# Mutating a nanobody against a DUF4426 domain

The target, a DUF4426 domain-containing protein from Rhizobiaceae: MRAVTTGLAILLLAASSPVHAAERLYCAAADEVLRLSIESDISASDKGKLVNFRGVVGIKDEKVPPAFRHLRFDTPVLAQQSMNDQELRLQLSSHLQDKQLVGSFELTIFVTSTRKNERFQGNYDIRISTSPDNKTPRDIVLSHGASVVCDLH

The starting nanobody: QVQLQESGGGLVQPGGSLRLSCAASGFSLELYGMSWVRQAPGEGREWVSYINPHGSRIYYADSVKGRFTIARDNVKNTLYLLMDSLKSDDTAVYYCARHNSLLVKKDFKGDVDVWGQGTQVTVSS

This is the structural model for those sequences.
């Protein structure tokens, strides 16, 4: 009698299909101050560490010098991350420079689950400071917070 | 001045291929989701394909899936549509379109805030 052994093996293989863990993060904001787009892979082997992290921000506020209105960033800018089923926190920090003009870029994202497994909502906070050279103290030229949405998939 | 300019259209035989280009000026393409949209003679505009800012989310209309490939080159500020296995039903003016929203899914209507001039594609034996 062959039917029992074959049926059991097929059922075990079908039952072993894993639940797909989130493999990518996407965050976006678009408002009167800026457009922001962030994307990252999520490492399964490093317990959810963001890898190949990348983003871009286009700033509309004219108090920010033109040289700092289009910022591209990647993994070194990601200073802190924490993520669980209910919340995601990101802290980005970078030095800015264009010739003699120097500054800093700080971006914090804090979002919480919308009870749809793939969508989180909350706020970003951005701060940009500048100085005409590396000798003058920096002034804050942008300090703003508004809504942001993130998707895990 | 924000502008989209398509090129690469023309006359091609059935089964042929074309590559459309869309040059963006006055804005950074990488901050926007983008679509290709086509309009056949006497018909409304039909959405063809969408690509998000980073190129990680791509959607196609069922009528072109497997035959067309959308791509973007954010360094050159240019959007592409590679069209293979062309059929007479693909004859249309093809428009490049900029989306206002960043989380656009396929079939989104009314989200386009900038249109290109269009390029004619004619598939005829």
């Amino acid at each position: 009698m062959r039917a029992v052994t074959t049926g059991l093996a097929i059922l075990l293989l079908a039952a072993s299909s894993p639940v797909h863990a989130a493999e990518r993060l996407y965050c976006a904001a678009a408002d009167e101050v800026l457009r922001l787009s962030i994307e990252s892979d999520i490492s399964a082997s490093d317990k959810g560490k963001l890898v190949n992290f990348r983003g871009v921000v286009g700033i509309k506020d004219e108090k920010v010098p033109p040289a700092f209105r289009h910022l591209r960033f990647d993994t070194p800018v990601l200073a802190q991350q924490s993520m669980n089923d209910q919340e995601l926190r990101l802290q980005l920090s970078s030095h800015l420079q264009d010739k003699q003009l120097v500054g800093s870029f700080e971006l914090t994202i804090f979002v919480t689950s919308t009870r749809k497994n793939e969508r989180f909502q909350g706020n970003y906070d951005i701060r940009i400071s500048t100085s005409p050279d590396n000798k003058t103290p920096r002034d804050i030229v942008l300090s703003h917070g508004a809504s942001v949405v993130c998707d895990l998939h | 001045q924000v502008q989209l300019q398509e090129s690469g259209g023309g006359l091609v035989q059935p089964g042929g291929s074309l590559r459309l280009s869309c040059a963006a000026s006055g804005f950074s393409l990488e901050l926007y989701g983008m679509s290709w949209v086509r309009q056949a003679p006497g018909e409304g505009r039909e959405w063809v394909s969408y690509i998000n800012p980073h190129g990680s989310r791509i959607y196609y209309a069922d009528s072109v899936k497997g035959r067309f490939t959308i791509a973007r080159d954010n360094v050159k500020n240019t959007l592409y549509l590679l069209m293979d296995s062309l059929k007479s039903d693909d004859t249309a003016v093809y428009y490049c379109a900029r989306h206002n929203s960043l989380l656009v899914k396929k079939d989104f209507k009314g989200d386009v805030d900038v249109w290109g001039q269009g390029t004619q594609v004619t598939v005829s034996s």

The site lies on the target's β-strands. The binder's CDR1 faces target Arg35, Val56 to Gly58, His70 and Arg72. CDR2 faces target Tyr26, Ser37, Glu39, Asp151 and His153, while CDR3 reaches target Tyr26, Ala28, Arg35 and Val149. Numbering runs sequentially along each chain and follows no antibody scheme.

All structures and binding outcomes here are computed predictions, not measurements. Each mutant is built on, and compared with, the best design so far, called the template.

## 1. L103W

The model says L103W greatly strengthens the interface. In CDR3, Leu103 touches target Tyr26 and Val149. Trp103 keeps both and extends to target Ala28, Arg119, Cys150 and Asp151. Its broad, flat indole probably covers strand surface that leucine leaves bare. L103W enters the template.

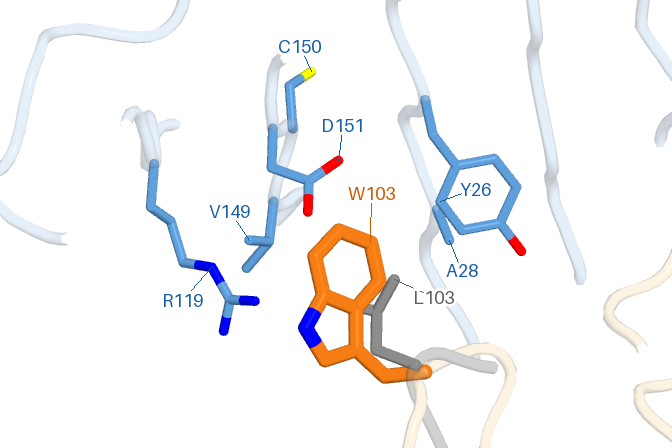
L103W, with the old side chain gray, the new one orange, and target Tyr26, Ala28, Arg119 and Val149 to Asp151 blue. Throughout, dashed lines are the polar contacts of just the one model drawn; the text goes by what most predictions agree on, which may be fewer bonds.

## 2. N52E and S56G

Checked in silico, N52E with S56G looks like a downgrade. In CDR2, Asn52 rests against target Tyr26, whereas Glu52 brings a negative charge near target Asp151. Gly56 lacks the hydrogen bond from Ser56 to target Glu39. The binder shifts, and its Glu30 lets go of target His70. Repulsion, the missing bond or both may be responsible, and neither mutation is kept.

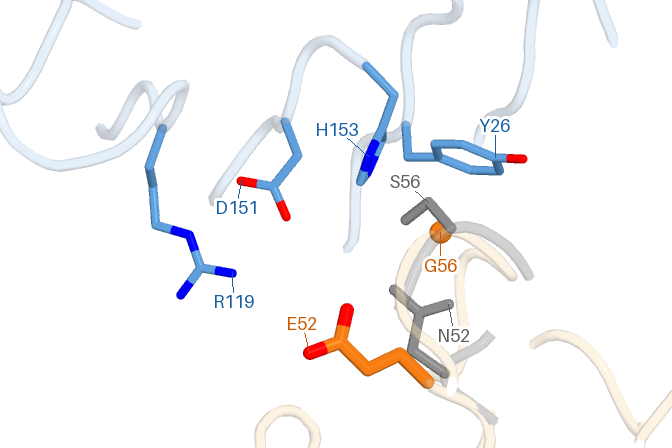
N52E and S56G near target Tyr26, Asp151 and His153, with the old binder laid onto the new pose.

## 3. P53L and W103F

Per the model, P53L with W103F probably impairs recognition of the target. In CDR2, Leu53 meets target Ser37 just as proline does. Phe103 retains target Ala28, Val149 and Asp151 but gives up Tyr26, Arg119 and Cys150. The salt bridge from binder Arg57 to target Asp151 also goes. A smaller ring and a less constrained loop are both plausible costs. The template stands.

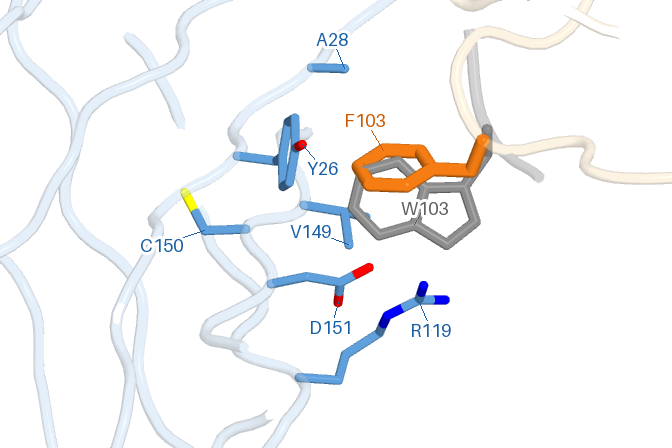
W103F among target Tyr26, Ala28, Arg119 and Val149 to Asp151.

## 4. Y32Q and P53H

The Y32Q, P53H mutant is predicted to bind far worse, and is dropped. In the template, Tyr32 of CDR1 lies against target Arg35, and Pro53 against target Ser37. The mutant cannot be placed reliably, so its contacts are unknown. Glutamine may miss the ring's packing, or histidine may crowd the strand.

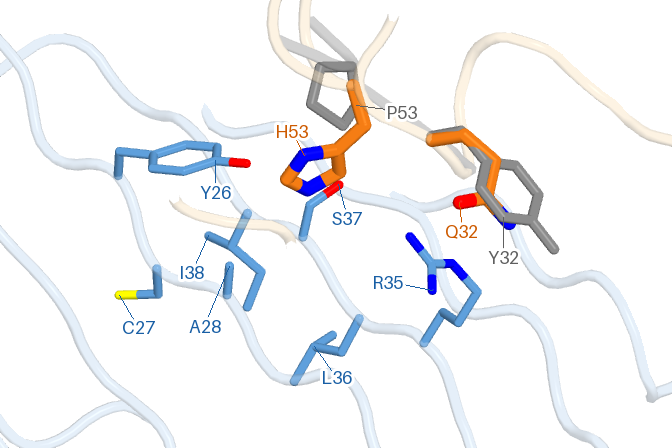
Y32Q and P53H laid onto the template's pose, near target Tyr26, Arg35 and Ser37.

## 5. L31F and W103R

The binder with L31F and W103R is computed to be a much weaker hit than the template, which stays. Leu31 of CDR1 sits on target Val56, Val57 and Gly58, and Trp103 covers the patch around target Tyr26 and Val149. No trustworthy arrangement emerges for the mutant. Phenylalanine may fit badly, and arginine's charge may be unwelcome on a largely nonpolar patch.

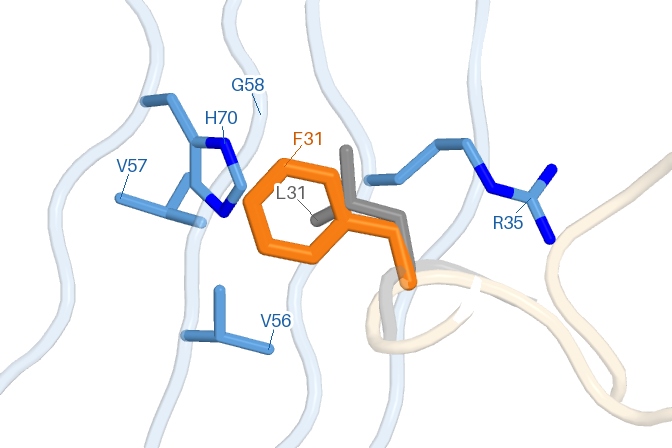
L31F laid onto the template's pose, beside target Arg35, Val56 to Gly58 and His70.

## 6. Y32D and H54F

As far as predicted binding goes, Y32D with H54F is detrimental. Asp32 replaces tyrosine's packing against target Arg35 with a salt bridge. In CDR2, Phe54 loses histidine's hydrogen bonds to target Ser37 but reaches target Ile38, Arg54 and Val56. The binder moves, bringing its Arg98 near target Arg35 and parting its Arg57 from target Asp151. A new salt bridge thus guarantees no net gain, and the pair is set aside.

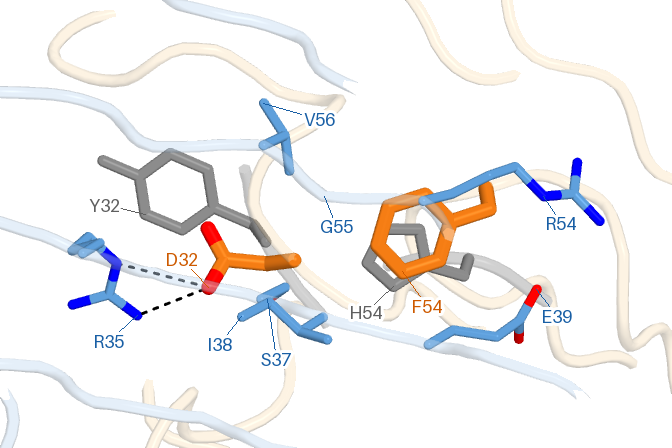
Y32D and H54F with target Arg35, Ser37 to Glu39 and Arg54 to Val56.

## 7. W103Y

The model says W103Y greatly weakens the interface. Tyr103 still touches target Tyr26, Ala28 and Val149, and adds a hydrogen bond to the Val149 backbone, but misses Arg119, Cys150 and Asp151. This isolated change suggests that the indole's size and shape matter more than aromatic character alone. Trp103 stays.

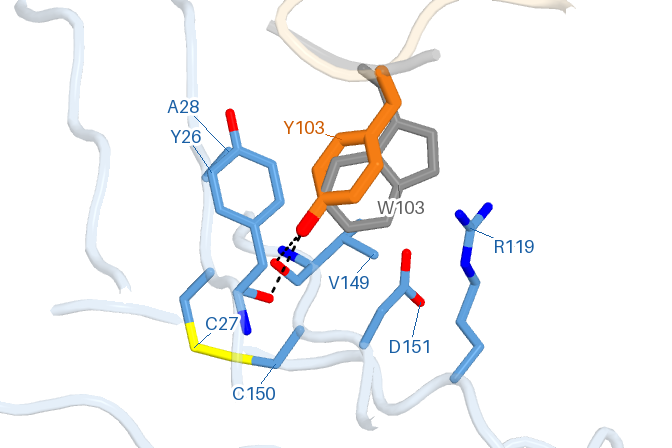
W103Y with target Tyr26 to Ala28, Arg119 and Val149 to Asp151.

## 8. E30Q and R57L

In silico, E30Q with R57L looks like a severe downgrade. In the template, Glu30 of CDR1 pairs with target Arg72, and Arg57 of CDR2 with target Asp151. The mutant's position is uncertain, but neutral side chains can form neither salt bridge. One or both charges probably help anchor the binder, and both remain in the template.

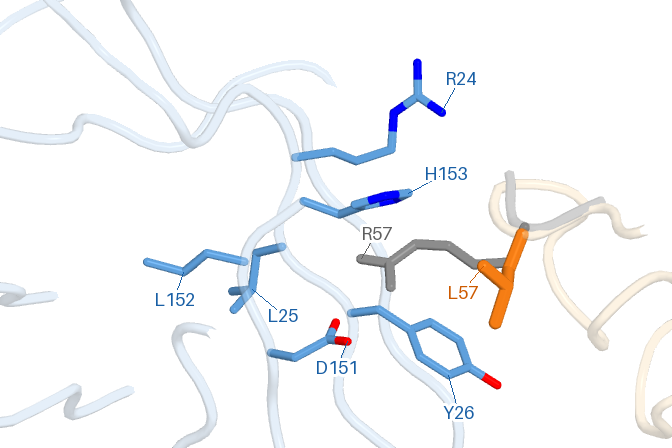
R57L laid onto the template's pose, near target Tyr26, Asp151 and His153.

## 9. S56K

Per the model, S56K probably leaves recognition intact. Ser56 hydrogen-bonds to target Glu39. Lys56 instead forms a salt bridge with target Asp41 and a backbone hydrogen bond with target Arg24, while binder Asn52 and Arg57 take up Glu39. These additions bring no clear gain, perhaps because polar groups must shed water to pair. The template keeps serine.

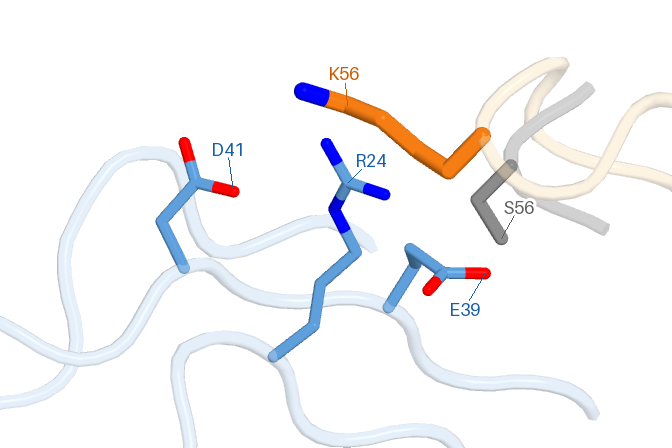
S56K with target Arg24, Glu39 and Asp41.

## 10. S28H and K105Y

The S28H, K105Y mutant is predicted to bind better. In CDR1, His28 preserves serine's hydrogen bond to target His70 and adds packing against it. Position 105 in CDR3 makes no lasting target contact as either residue. Binder His54 also gains contact with target Arg54. The extra packing may explain the gain, though Tyr105 could act indirectly. Both mutations join the template.

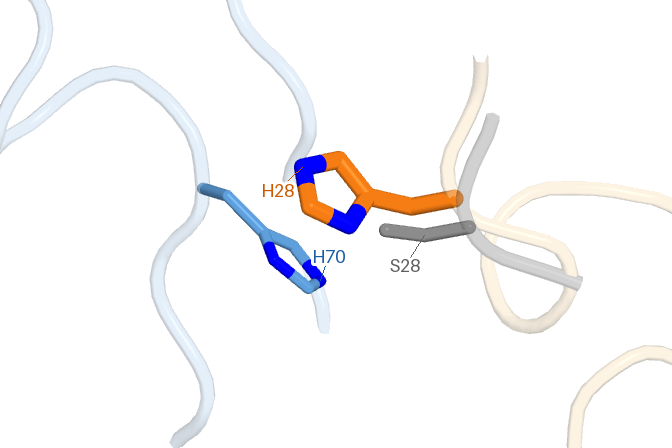
S28H beside target His70.

## 11. L31E and Y32Q

With L31E and Y32Q, the binder is a far weaker predicted hit than the template. Leu31 lies across target Val56 to Gly58 and His70, and Tyr32 leans on target Arg35. The model finds no dependable placement for the mutant. Burying a carboxylate against valines is probably costly, but Y32Q, shared with mutant 4, may also contribute. Neither is kept.

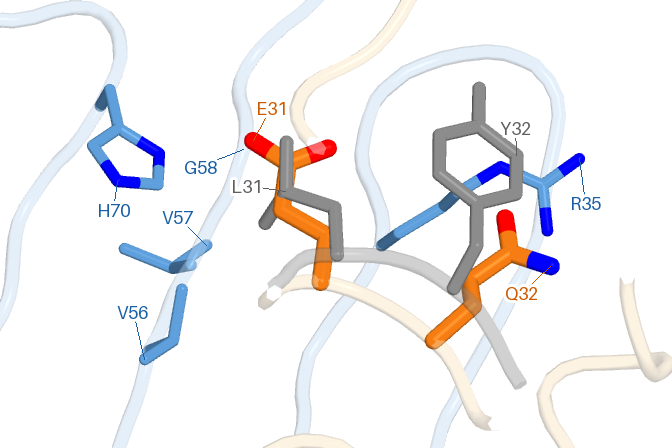
L31E and Y32Q with target Arg35, Val56 to Gly58 and His70.

## 12. H54F and W103L

For modelled binding, H54F with W103L is about neutral. Leu103 retreats to target Tyr26 and Val149. Phe54 trades the hydrogen bonds to target Ser37 for added packing on target Tyr26, Ile38 and Val56. Since mutant 1 strongly favors tryptophan over leucine, breaking even suggests that Phe54 compensates. The template is unchanged.

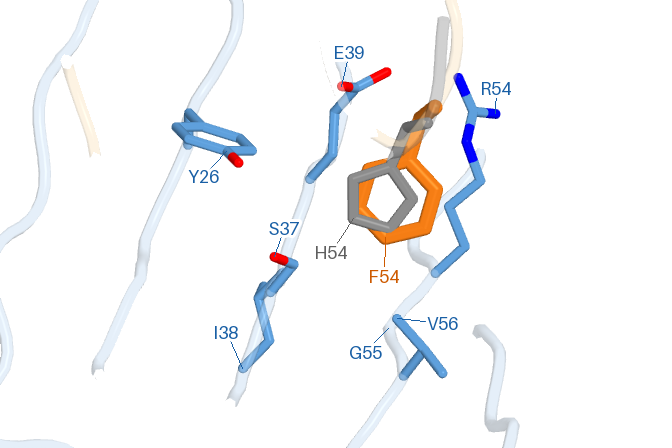
H54F with target Tyr26, Ser37 to Glu39 and Arg54 to Val56.

## 13. L31T and W103P

The model says L31T with W103P weakens the interface. Thr31 keeps the backbone hydrogen bond to target Arg35 but no longer reaches target Gly58 or His70. Pro103 touches only target Ala28. Binder Glu30 also loses target His70, and binder Arg57 loses its salt bridge. Both new side chains are smaller, so reduced coverage is a likely cause. The pair is discarded.

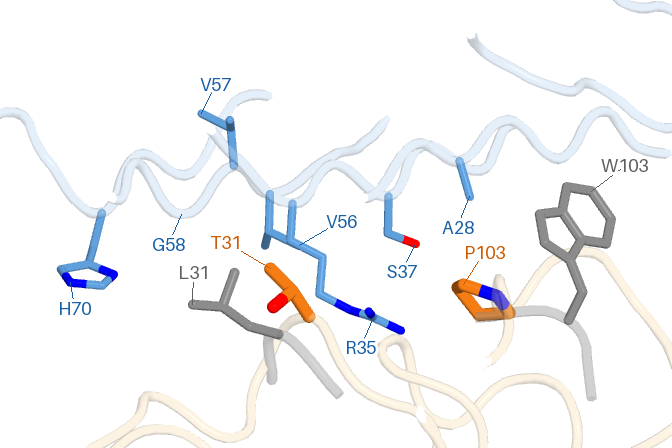
L31T and W103P with target Ala28, Arg35, Val56 to Gly58 and His70.

## 14. E30S and N52S

Checked in silico, E30S with N52S looks like a large downgrade. Glu30 contacts target Val56, hydrogen-bonds to His70 and pairs with Arg72, whereas Asn52 only grazes target Tyr26 and Glu39. The mutant yields no credible complex to inspect. Suspicion falls on the short, uncharged Ser30, in line with mutant 8, though neither mutant isolates that position. The template holds.

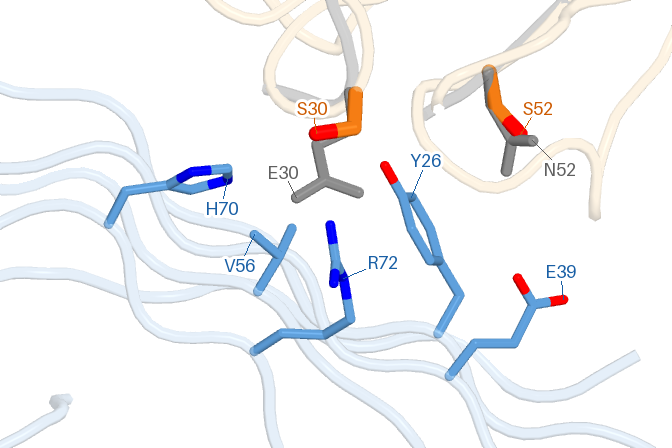
E30S and N52S laid onto the template's pose, near target Tyr26, Glu39, Val56, His70 and Arg72.

## 15. H54F and L102P

Per the model, H54F with L102P probably enhances recognition. Phe54 again gives up the hydrogen bonds to target Ser37 and spreads over target Tyr26, Ser37 to Glu39 and Arg54 to Val56, now with a backbone hydrogen bond to Arg54. In CDR3, Pro102 keeps target Ala28 and gains Ala30, losing leucine's contact with Arg35 and its backbone bond to Tyr26. Wider packing by Phe54 would agree with mutant 12, and proline may stiffen its loop, but their shares cannot be separated. Both are kept.

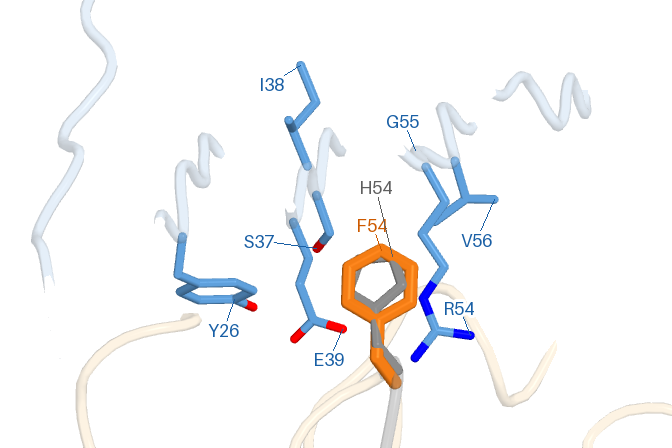
H54F against target Tyr26, Ser37 to Glu39 and Arg54 to Val56.

## The final design

Mutant 15 is the best design overall. It carries S28H, H54F, L102P, L103W and K105Y, has a confidently modelled interface, and is predicted to bind far better than the starting nanobody.

Its sequence: QVQLQESGGGLVQPGGSLRLSCAASGFHLELYGMSWVRQAPGEGREWVSYINPFGSRIYYADSVKGRFTIARDNVKNTLYLLMDSLKSDDTAVYYCARHNSPWVYKDFKGDVDVWGQGTQVTVSS

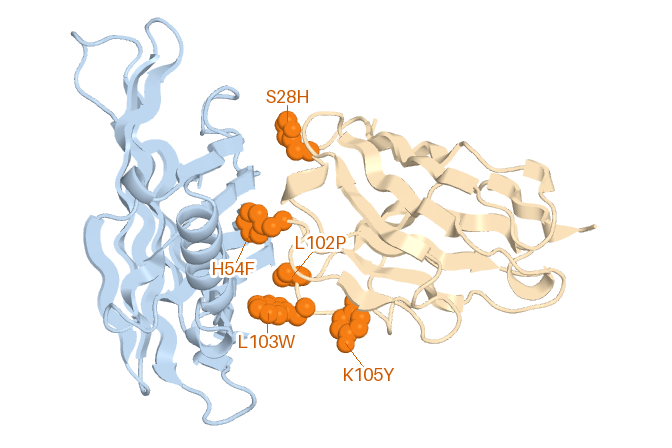
The final complex, with the target pale blue, the binder pale orange and side chains that differ from the start as orange spheres.

## What this target wants

The predictions favor broad side chains lying across the strands. The clearest case is tryptophan at binder position 103, over target Tyr26, Ala28 and Val149 to Asp151, where leucine and tyrosine each do far worse. Phenylalanine at binder position 54 appears useful too, although its outcome varies with the accompanying mutation.

Evidence from paired mutations favors keeping the binder's aliphatic Leu31 on target Val56 to Gly58, aromatic Tyr32 on target Arg35 and compact Pro53 on target Ser37. It also supports complementary charges, with binder Glu30 facing target Arg72 and binder Arg57 facing target Asp151. Binder His28, Pro102 and Tyr105 each belong to a favorable pair, while position 56 accepts serine or lysine.

The predictions argue against shrinking binder Trp103 and, less directly, against putting charge on the nonpolar patches, placing an acid near target Asp151 or neutralizing the salt bridges. An added hydrogen bond or ion pair is not, by itself, a reason to expect tighter binding.